Interviewer: The target is a predicted secreted protein from Kriegella aquimaris: MGTLYFLNVEYTEKDSGKTIVLETVPFEFAVKLDENSTTGYLWEIAALPDHIKLVKKDLVLPKSRMAGATNSRIFEFSVKEKVAGRLGLNNCRPWDNNDIVDSFVLDFAIN

The starting nanobody is: EVQLVESGGGVVQPGGSLRLSCVASRIMFIGYFQAWYRQTPGNQRDWLATIYFTGLEWYADSVKGRFTVSRDNAKNTVYLQMNSLRPEDTALYYCRDFDPEYWGQGTLVTVSS

Backbone model:
Amino acid sequence: MGTLYFLNVEYTEKDSGKTIVLETVPFEFAVKLDENSTTGYLWEIAALPDHIKLVKKDLVLPKSRMAGATNSRIFEFSVKEKVAGRLGLNNCRPWDNNDIVDSFVLDFAIN
Amino acid sequence: EVQLVESGGGVVQPGGSLRLSCVASRIMFIGYFQAWYRQTPGNQRDWLATIYFTGLEWYADSVKGRFTVSRDNAKNTVYLQMNSLRPEDTALYYCRDFDPEYWGQGTLVTVSS
Repeated sequence: MGTLYFLNVEYTEKDSGKTIVLETVPFEFAVKLDENSTTGYLWEIAALPDHIKLVKKDLVLPKSRMAGATNSRIFEFSVKEKVAGRLGLNNCRPWDNNDIVDSFVLDFAIN
Repeated sequence: EVQLVESGGGVVQPGGSLRLSCVASRIMFIGYFQAWYRQTPGNQRDWLATIYFTGLEWYADSVKGRFTVSRDNAKNTVYLQMNSLRPEDTALYYCRDFDPEYWGQGTLVTVSS
């Protein structure tokens, strides 16, 4: 097979609260979280540090899987300058005053 | 380059009905969730209804029973059927796509005798 498979850094629920020290830029990463979209609770960005850009936001439905019957919410980010700050995501009903049922955070640090 | 376009607004008497449409202005796939909001001058946009691509619907209490959201996937169009309209429904009506996040420019609904 002549196609290169690109490895991306992917964070999931188990990574919430981690500190990410940016040694080099550009840095690209994804956050992949379970989402019970049929209840109306969606992951949304609550805090986005300067210089971190959202590149893509996707919802991937389970094909024929029965593992919890939940969707995967995927956020892809690109960081082109070193940054410090908190990336925060909330699982909430964004149309109904953000009743928050879960959160995810990554803390970016320089040095 | 992607834009949502609302239409169907106008002037209607109390008790009347209107159907609003929201369509993508270019070839795109509407995301999995769309919502309708409305706004009066000086106020924040108020959420009215949300629809999931499977047909699940959520409504604000203020419009439940009077408004119905629906979706035609073949036409990339979301509708808001508004019945039993009242003067307090006078507003600029917006559609929102969550994934990706886009807003329309709005369509004006005026309910007056």

All structures and effects here are computed, and none comes from measurement.

With each chain numbered sequentially, what do the binder replacements Y32F, T50D and L56M do?

Designer: The predicted effect is negative. In the starting design, our reference, CDR1 Tyr32 rests on target Leu59, while CDR2 Thr50 and Leu56 meet target Trp95 and Thr38. The variant cannot be placed reliably. Burying a charged aspartate against a tryptophan may be costly, but that change is not isolated.

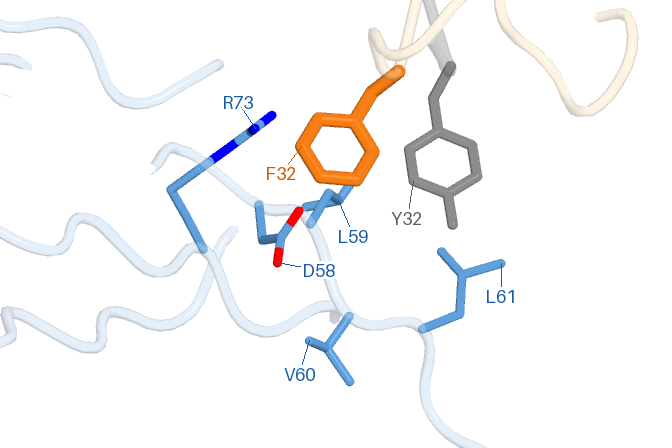
Y32F on the reference pose near target Leu59 and Leu61, with the old side chain gray, the new orange and target residues blue. Each close-up shows one of several predicted models, with close polar atoms joined by dashes; the discussion ignores those that don't recur across predictions.

Interviewer: What about W58M in CDR2?

Designer: It has a negative predicted effect. Binder Trp58 covers target Thr39, Gly40 and Trp95, and with methionine the binding mode is uncertain. A flexible chain probably substitutes poorly for that broad ring.

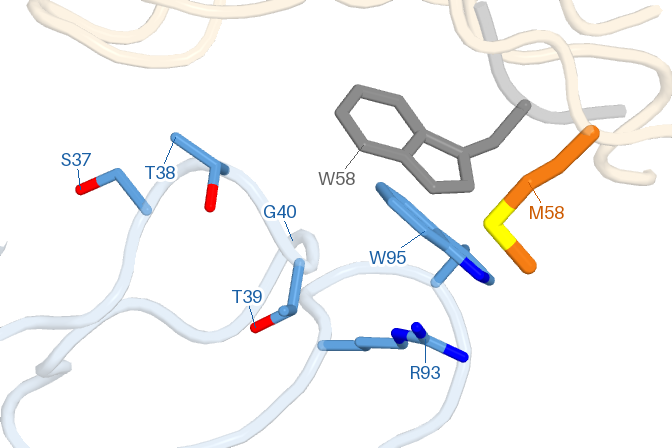
W58M beside target Thr39, Gly40 and Trp95.

Interviewer: And Y52F, F98L and D99N together?

Designer: The prediction is negative, with no dependable pose. Binder Tyr52 loses the hydroxyl available for its hydrogen bond to target Asn71. In CDR3, Phe98 gives up its ring against target Pro94 and Trp95, and Asp99 the charge that pairs with target Lys57 and Arg73. Any of these could matter.

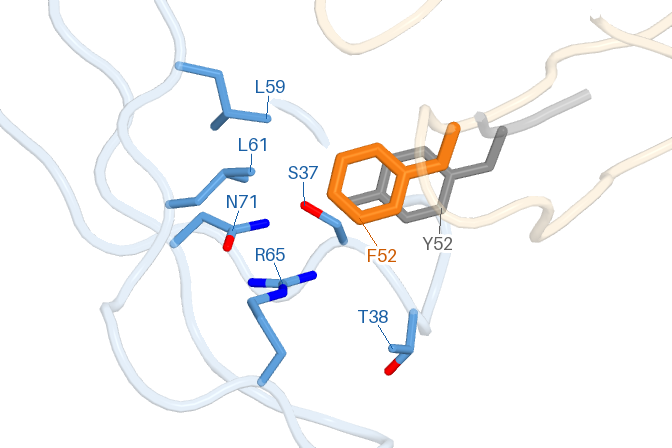
Y52F near target Ser37, Thr38 and Asn71.

Interviewer: How does W58Y fare?

Designer: Its predicted effect is negative, and the placement is unresolved. Tyrosine is aromatic but smaller, so it may not span target Thr39, Gly40 and Trp95 as tryptophan does in this reference.

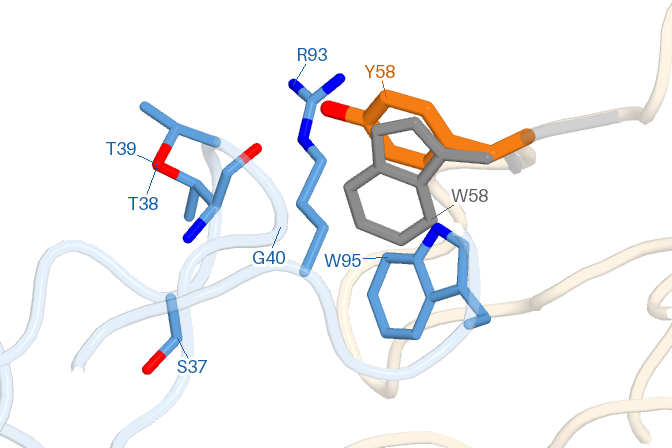
W58Y on the reference pose, near target Thr39, Gly40 and Trp95.

Interviewer: What comes of Y32F, T50S and F98V?

Designer: The predicted effect is neutral, so the reference stays. Binder Phe32 still meets target Leu59, and binder Ser50 target Trp95. Binder Val98 keeps target Pro94 but loses Trp95, a loss this combination seems to tolerate.

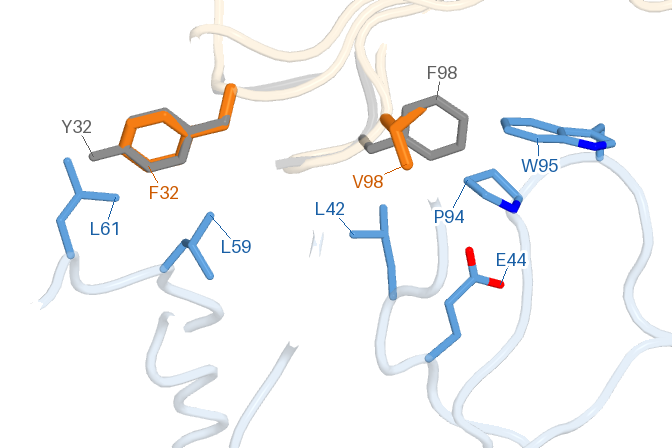
F98V and Y32F with target Leu59, Pro94 and Trp95.

Interviewer: And L56V alone?

Designer: Essentially no change is predicted. The shorter valine only grazes target Thr38, suggesting that the leucine's contact there contributes little.

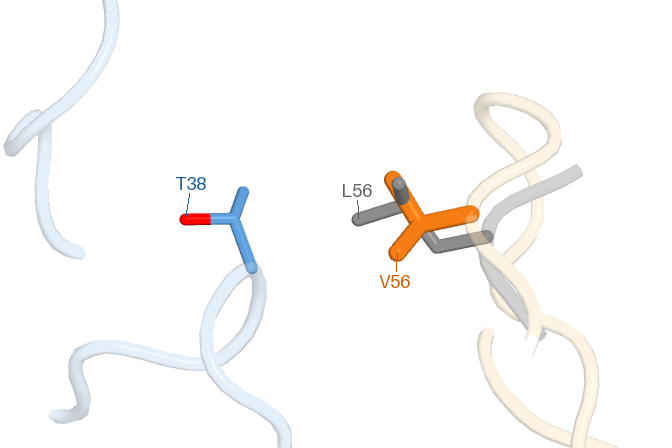
L56V beside target Thr38.

Interviewer: What happens when Y52L accompanies W58Y?

Designer: The predicted effect is positive, and this becomes the reference. The binder shifts: its Leu52 lies against target Thr39, while its Tyr58 hydrogen-bonds to target Arg93 and touches Trp95. Binder Tyr32 leaves target Leu59 for Ser37 and Thr38, and the backbone of binder Ile30 bonds to target Arg65. Since W58Y alone is unfavorable, the smaller residue at 52 may permit a pose that suits the tyrosine.

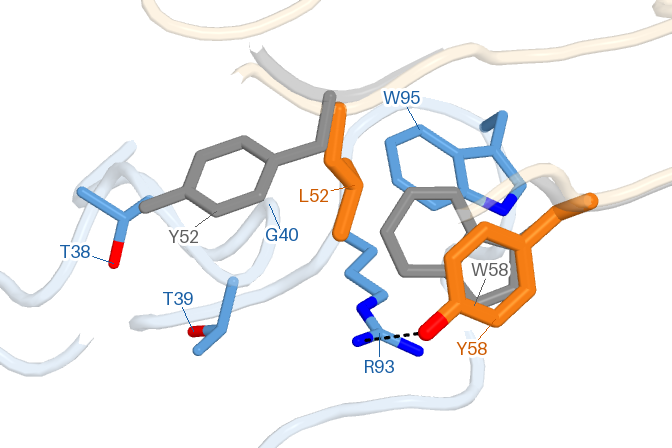
W58Y and Y52L near target Thr39, Arg93 and Trp95, with the old binder laid onto the new pose.

Interviewer: How about Y32H, L52V and T54N?

Designer: These are neutral in the prediction and are not kept. Binder His32 lacks the tyrosine's contacts, including a hydrogen bond to target Asn71. CDR2 may compensate: its Val52 nestles against target Thr38, Thr39, Gly40 and Trp95, and its Asn54 makes a backbone hydrogen bond with target Thr38.

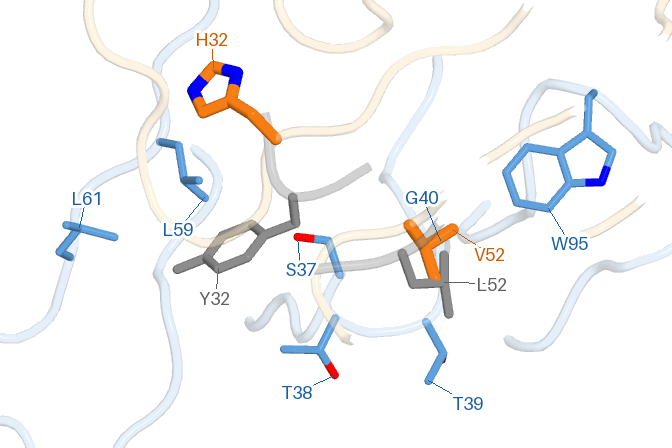
L52V and Y32H with target Thr38, Thr39, Gly40 and Trp95.

Interviewer: What do F33I and L52D do?

Designer: Their predicted effect is negative. Binder residue 33 trades target Leu42 and Pro94 for Thr38 and Thr39, while binder Tyr32 loses target Ser37 and Thr38. Binder Asp52 still touches target Thr39 but gains no salt bridge, so shedding water from its charge may add a cost.

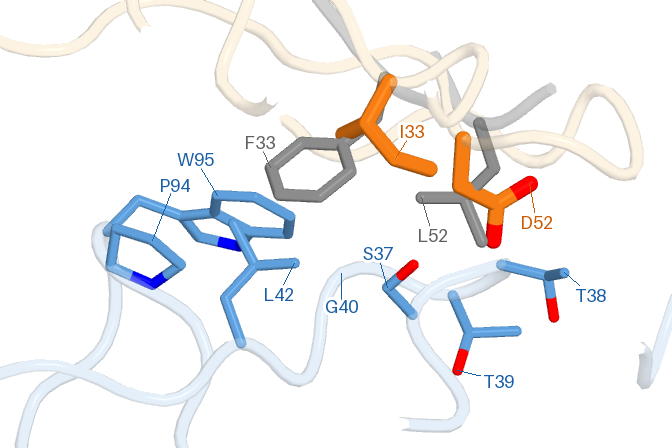
F33I and L52D near target Thr38, Thr39, Leu42 and Trp95.

Interviewer: And Y32S with T50M?

Designer: The predicted effect is strongly negative, and no convincing pose emerges. Serine removes a ring that touches target Ser37, Thr38, Leu61, Arg65 and Asn71, while methionine may crowd target Trp95. The trial cannot separate the two.

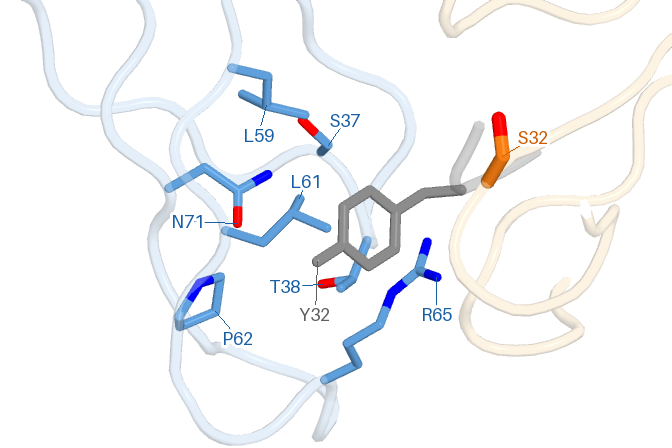
Y32S on the reference pose, near target Ser37, Thr38, Leu61 and Asn71.

Interviewer: What follows from F33V, P100F and E101D?

Designer: A positive predicted effect, and all three enter the reference. Two CDR3 positions without stable contacts now engage: binder Phe100 lies on target Leu59, and binder Asp101 forms a salt bridge with target Lys57, despite the like charge of target Glu44 nearby. Binder Val33 retains target Leu42 and Trp95. The added hydrophobic contact and charge pairing plausibly help, though no single replacement can take the credit.

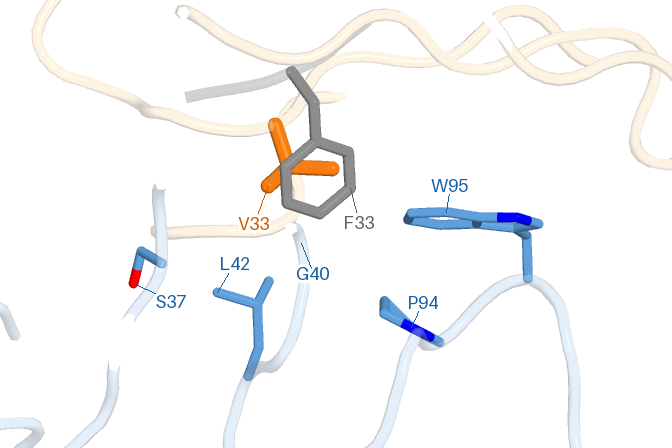
F33V beside target Leu42, Pro94 and Trp95.

Interviewer: What about Y32I, F53E and Y58I?

Designer: The prediction is strongly negative. The pose moves, binder Ile32 disengages, and binder Ile58 cannot hydrogen-bond to target Arg93. Binder Glu53 gains a salt bridge to target Arg73, but binder Asp101 loses its own to target Lys57. The new pair apparently cannot offset the losses.

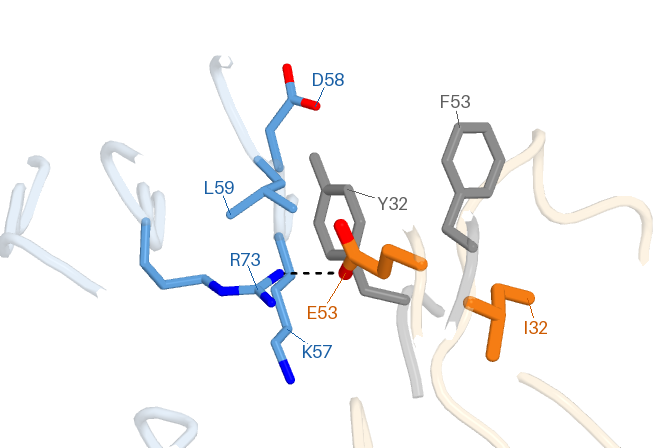
Y32I and F53E near target Leu59 and Arg73, with the old binder laid onto the new pose.

Interviewer: And L56D?

Designer: Its predicted effect is neutral, and leucine stays. Neither side chain holds a target contact in this pose, so the charge probably remains in water.

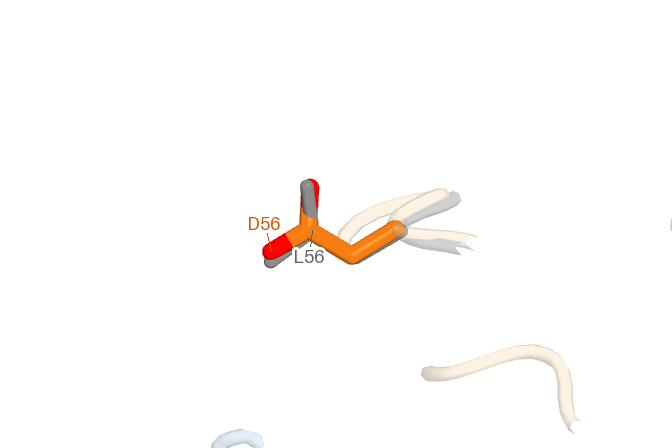
L56D, with no target residue near enough to draw.

Interviewer: What does G31W do in CDR1?

Designer: The predicted effect is positive, giving a new reference. The contacts do not readily explain it. The glycine's backbone hydrogen bond to target Arg65 disappears, and the tryptophan finds no lasting partner. Elsewhere, binder Ile30 gains target Leu59, while binder Asp99 loses both a salt bridge with target Arg73 and an unfavorable approach to target Glu35. The benefit may be indirect, through the loop's shape.

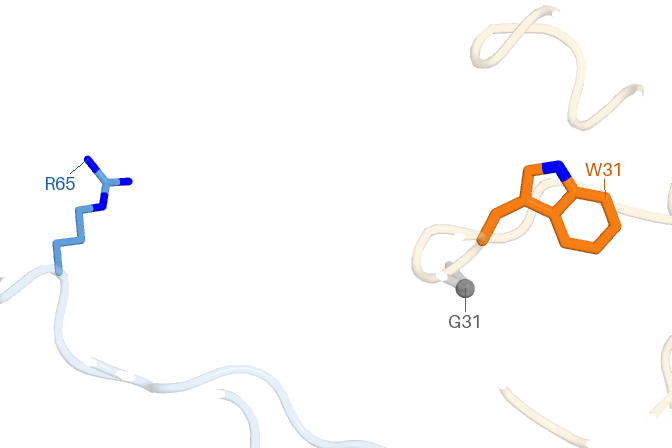
G31W near target Arg65.

Interviewer: How do I30M and V33L fare?

Designer: They have a strongly negative predicted effect. Binder Met30 loses the isoleucine's hold on target Leu59 and Leu61. Binder Leu33 keeps target Leu42 and Trp95 and adds Gly40. Lost hydrophobic packing at 30 is a plausible cause, but a poorer fit at 33 is also possible.

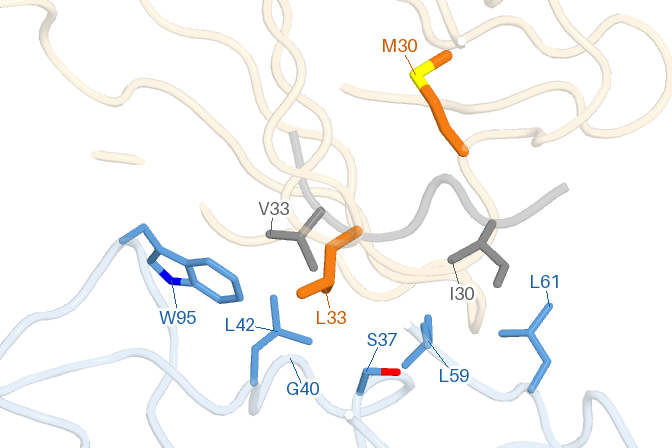
V33L and I30M with target Leu42, Leu59, Leu61 and Trp95.

Interviewer: And Y32W with F100P?

Designer: Strongly negative, by prediction. Binder Trp32 fails to keep target Ser37, Thr38 and Leu59, and binder Pro100 gives up target Asp58 and Leu59. CDR3 also loses backbone hydrogen bonds to target Lys57 and Arg73. Binder Ile30 leaves target Leu59 too, so uncovering that leucine probably contributes.

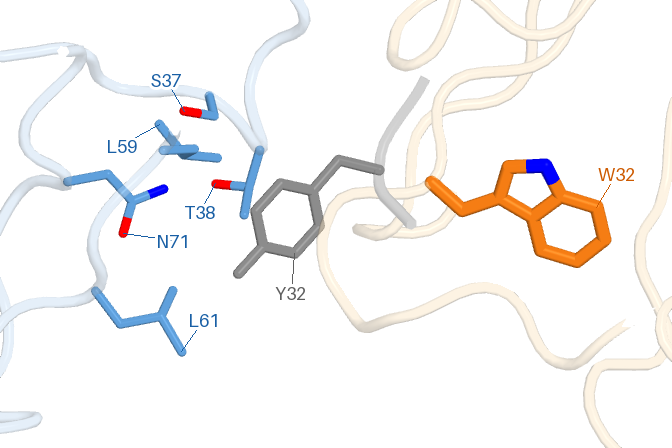
Y32W near target Ser37, Thr38 and Leu59.

Interviewer: What about T50I by itself?

Designer: The predicted effect is strongly negative. Isoleucine still touches target Trp95, but binder Val33 loses target Leu42 and Trp95, and binder Phe98 loses its backbone bond to target Lys57. Given that serine is tolerated earlier, extra bulk or the missing hydroxyl may unsettle the surrounding fit.

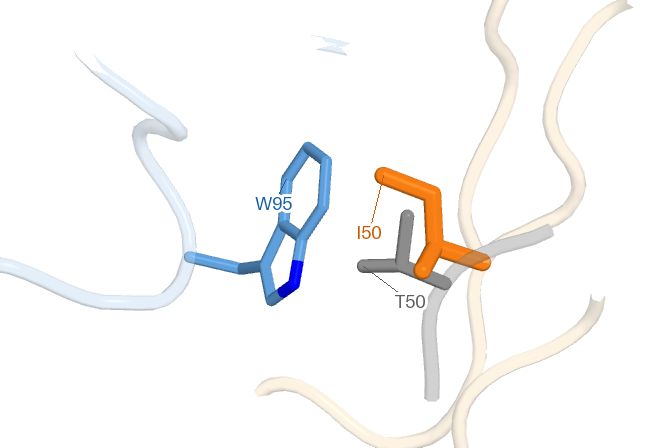
T50I against target Trp95.

Interviewer: And Y32L with F98T?

Designer: Here the predicted effect is strongly negative. Binder Leu32 keeps only target Thr38, and binder Thr98 exchanges target Pro94 and Trp95 for Leu42. Binder Val33 and Leu52 also part from target Trp95. Binder Arg96 gains a salt bridge to target Glu44 but nears the positive target Lys57. Thinner packing around the tryptophan may explain part of the result.

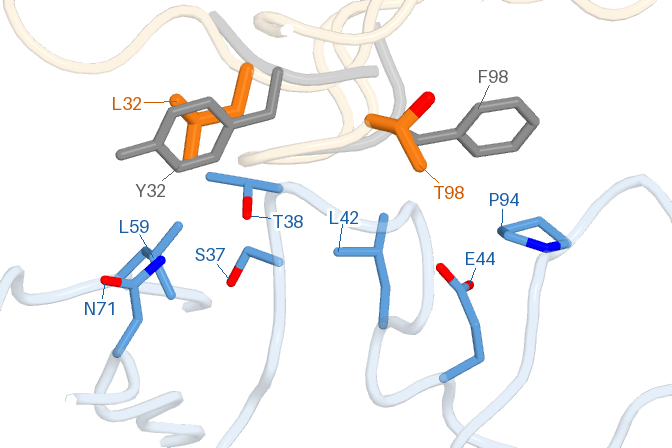
F98T and Y32L with target Thr38, Leu42, Leu59 and Pro94.

Interviewer: Which design comes out best overall?

Designer: The one carrying G31W, F33V, Y52L, W58Y, P100F and E101D. It is predicted to be far better than the start, with moderate confidence in its interface. Its sequence is: EVQLVESGGGVVQPGGSLRLSCVASRIMFIWYVQAWYRQTPGNQRDWLATILFTGLEYYADSVKGRFTVSRDNAKNTVYLQMNSLRPEDTALYYCRDFDFDYWGQGTLVTVSS

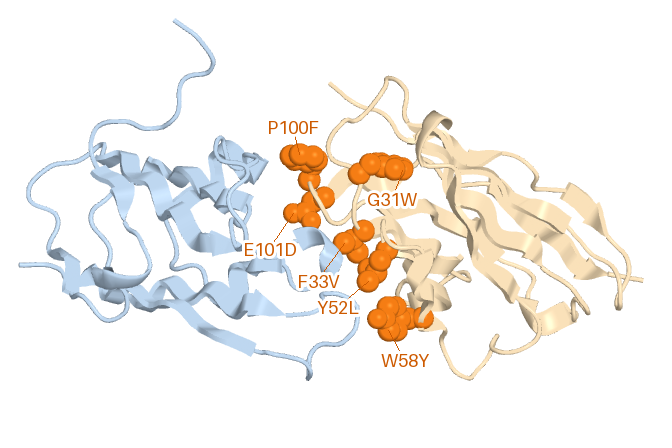
The final complex, with the target pale blue, the binder pale orange and side chains that differ from the start as orange spheres.

Interviewer: What does this target want from a binder?

Designer: The predictions favor enclosing target Trp95 with binder Val33, framework Trp47, Thr50, Leu52, Tyr58 and Phe98. Position 50 appears to need a small, hydroxyl-bearing side chain. Tyrosine at 58, which also bonds to target Arg93, is favored when it arrives with leucine at 52.

They also favor covering target Leu59 with hydrophobic or aromatic side chains, here binder Ile30, Tyr32 and Phe100. Alongside, acidic binder Asp101 pairs with target Lys57, and the CDR3 backbone bonds to target Lys57 and Arg73. Tryptophan is preferred to glycine at binder position 31 for unclear reasons, and position 56 is fairly permissive.

The clearest thing to avoid is isoleucine at 50. Combined replacements also argue, less directly, against acidic residues at 50 or 52, and against giving up the contacts of binder Ile30, Tyr32, Phe98 or Phe100 without compensation elsewhere.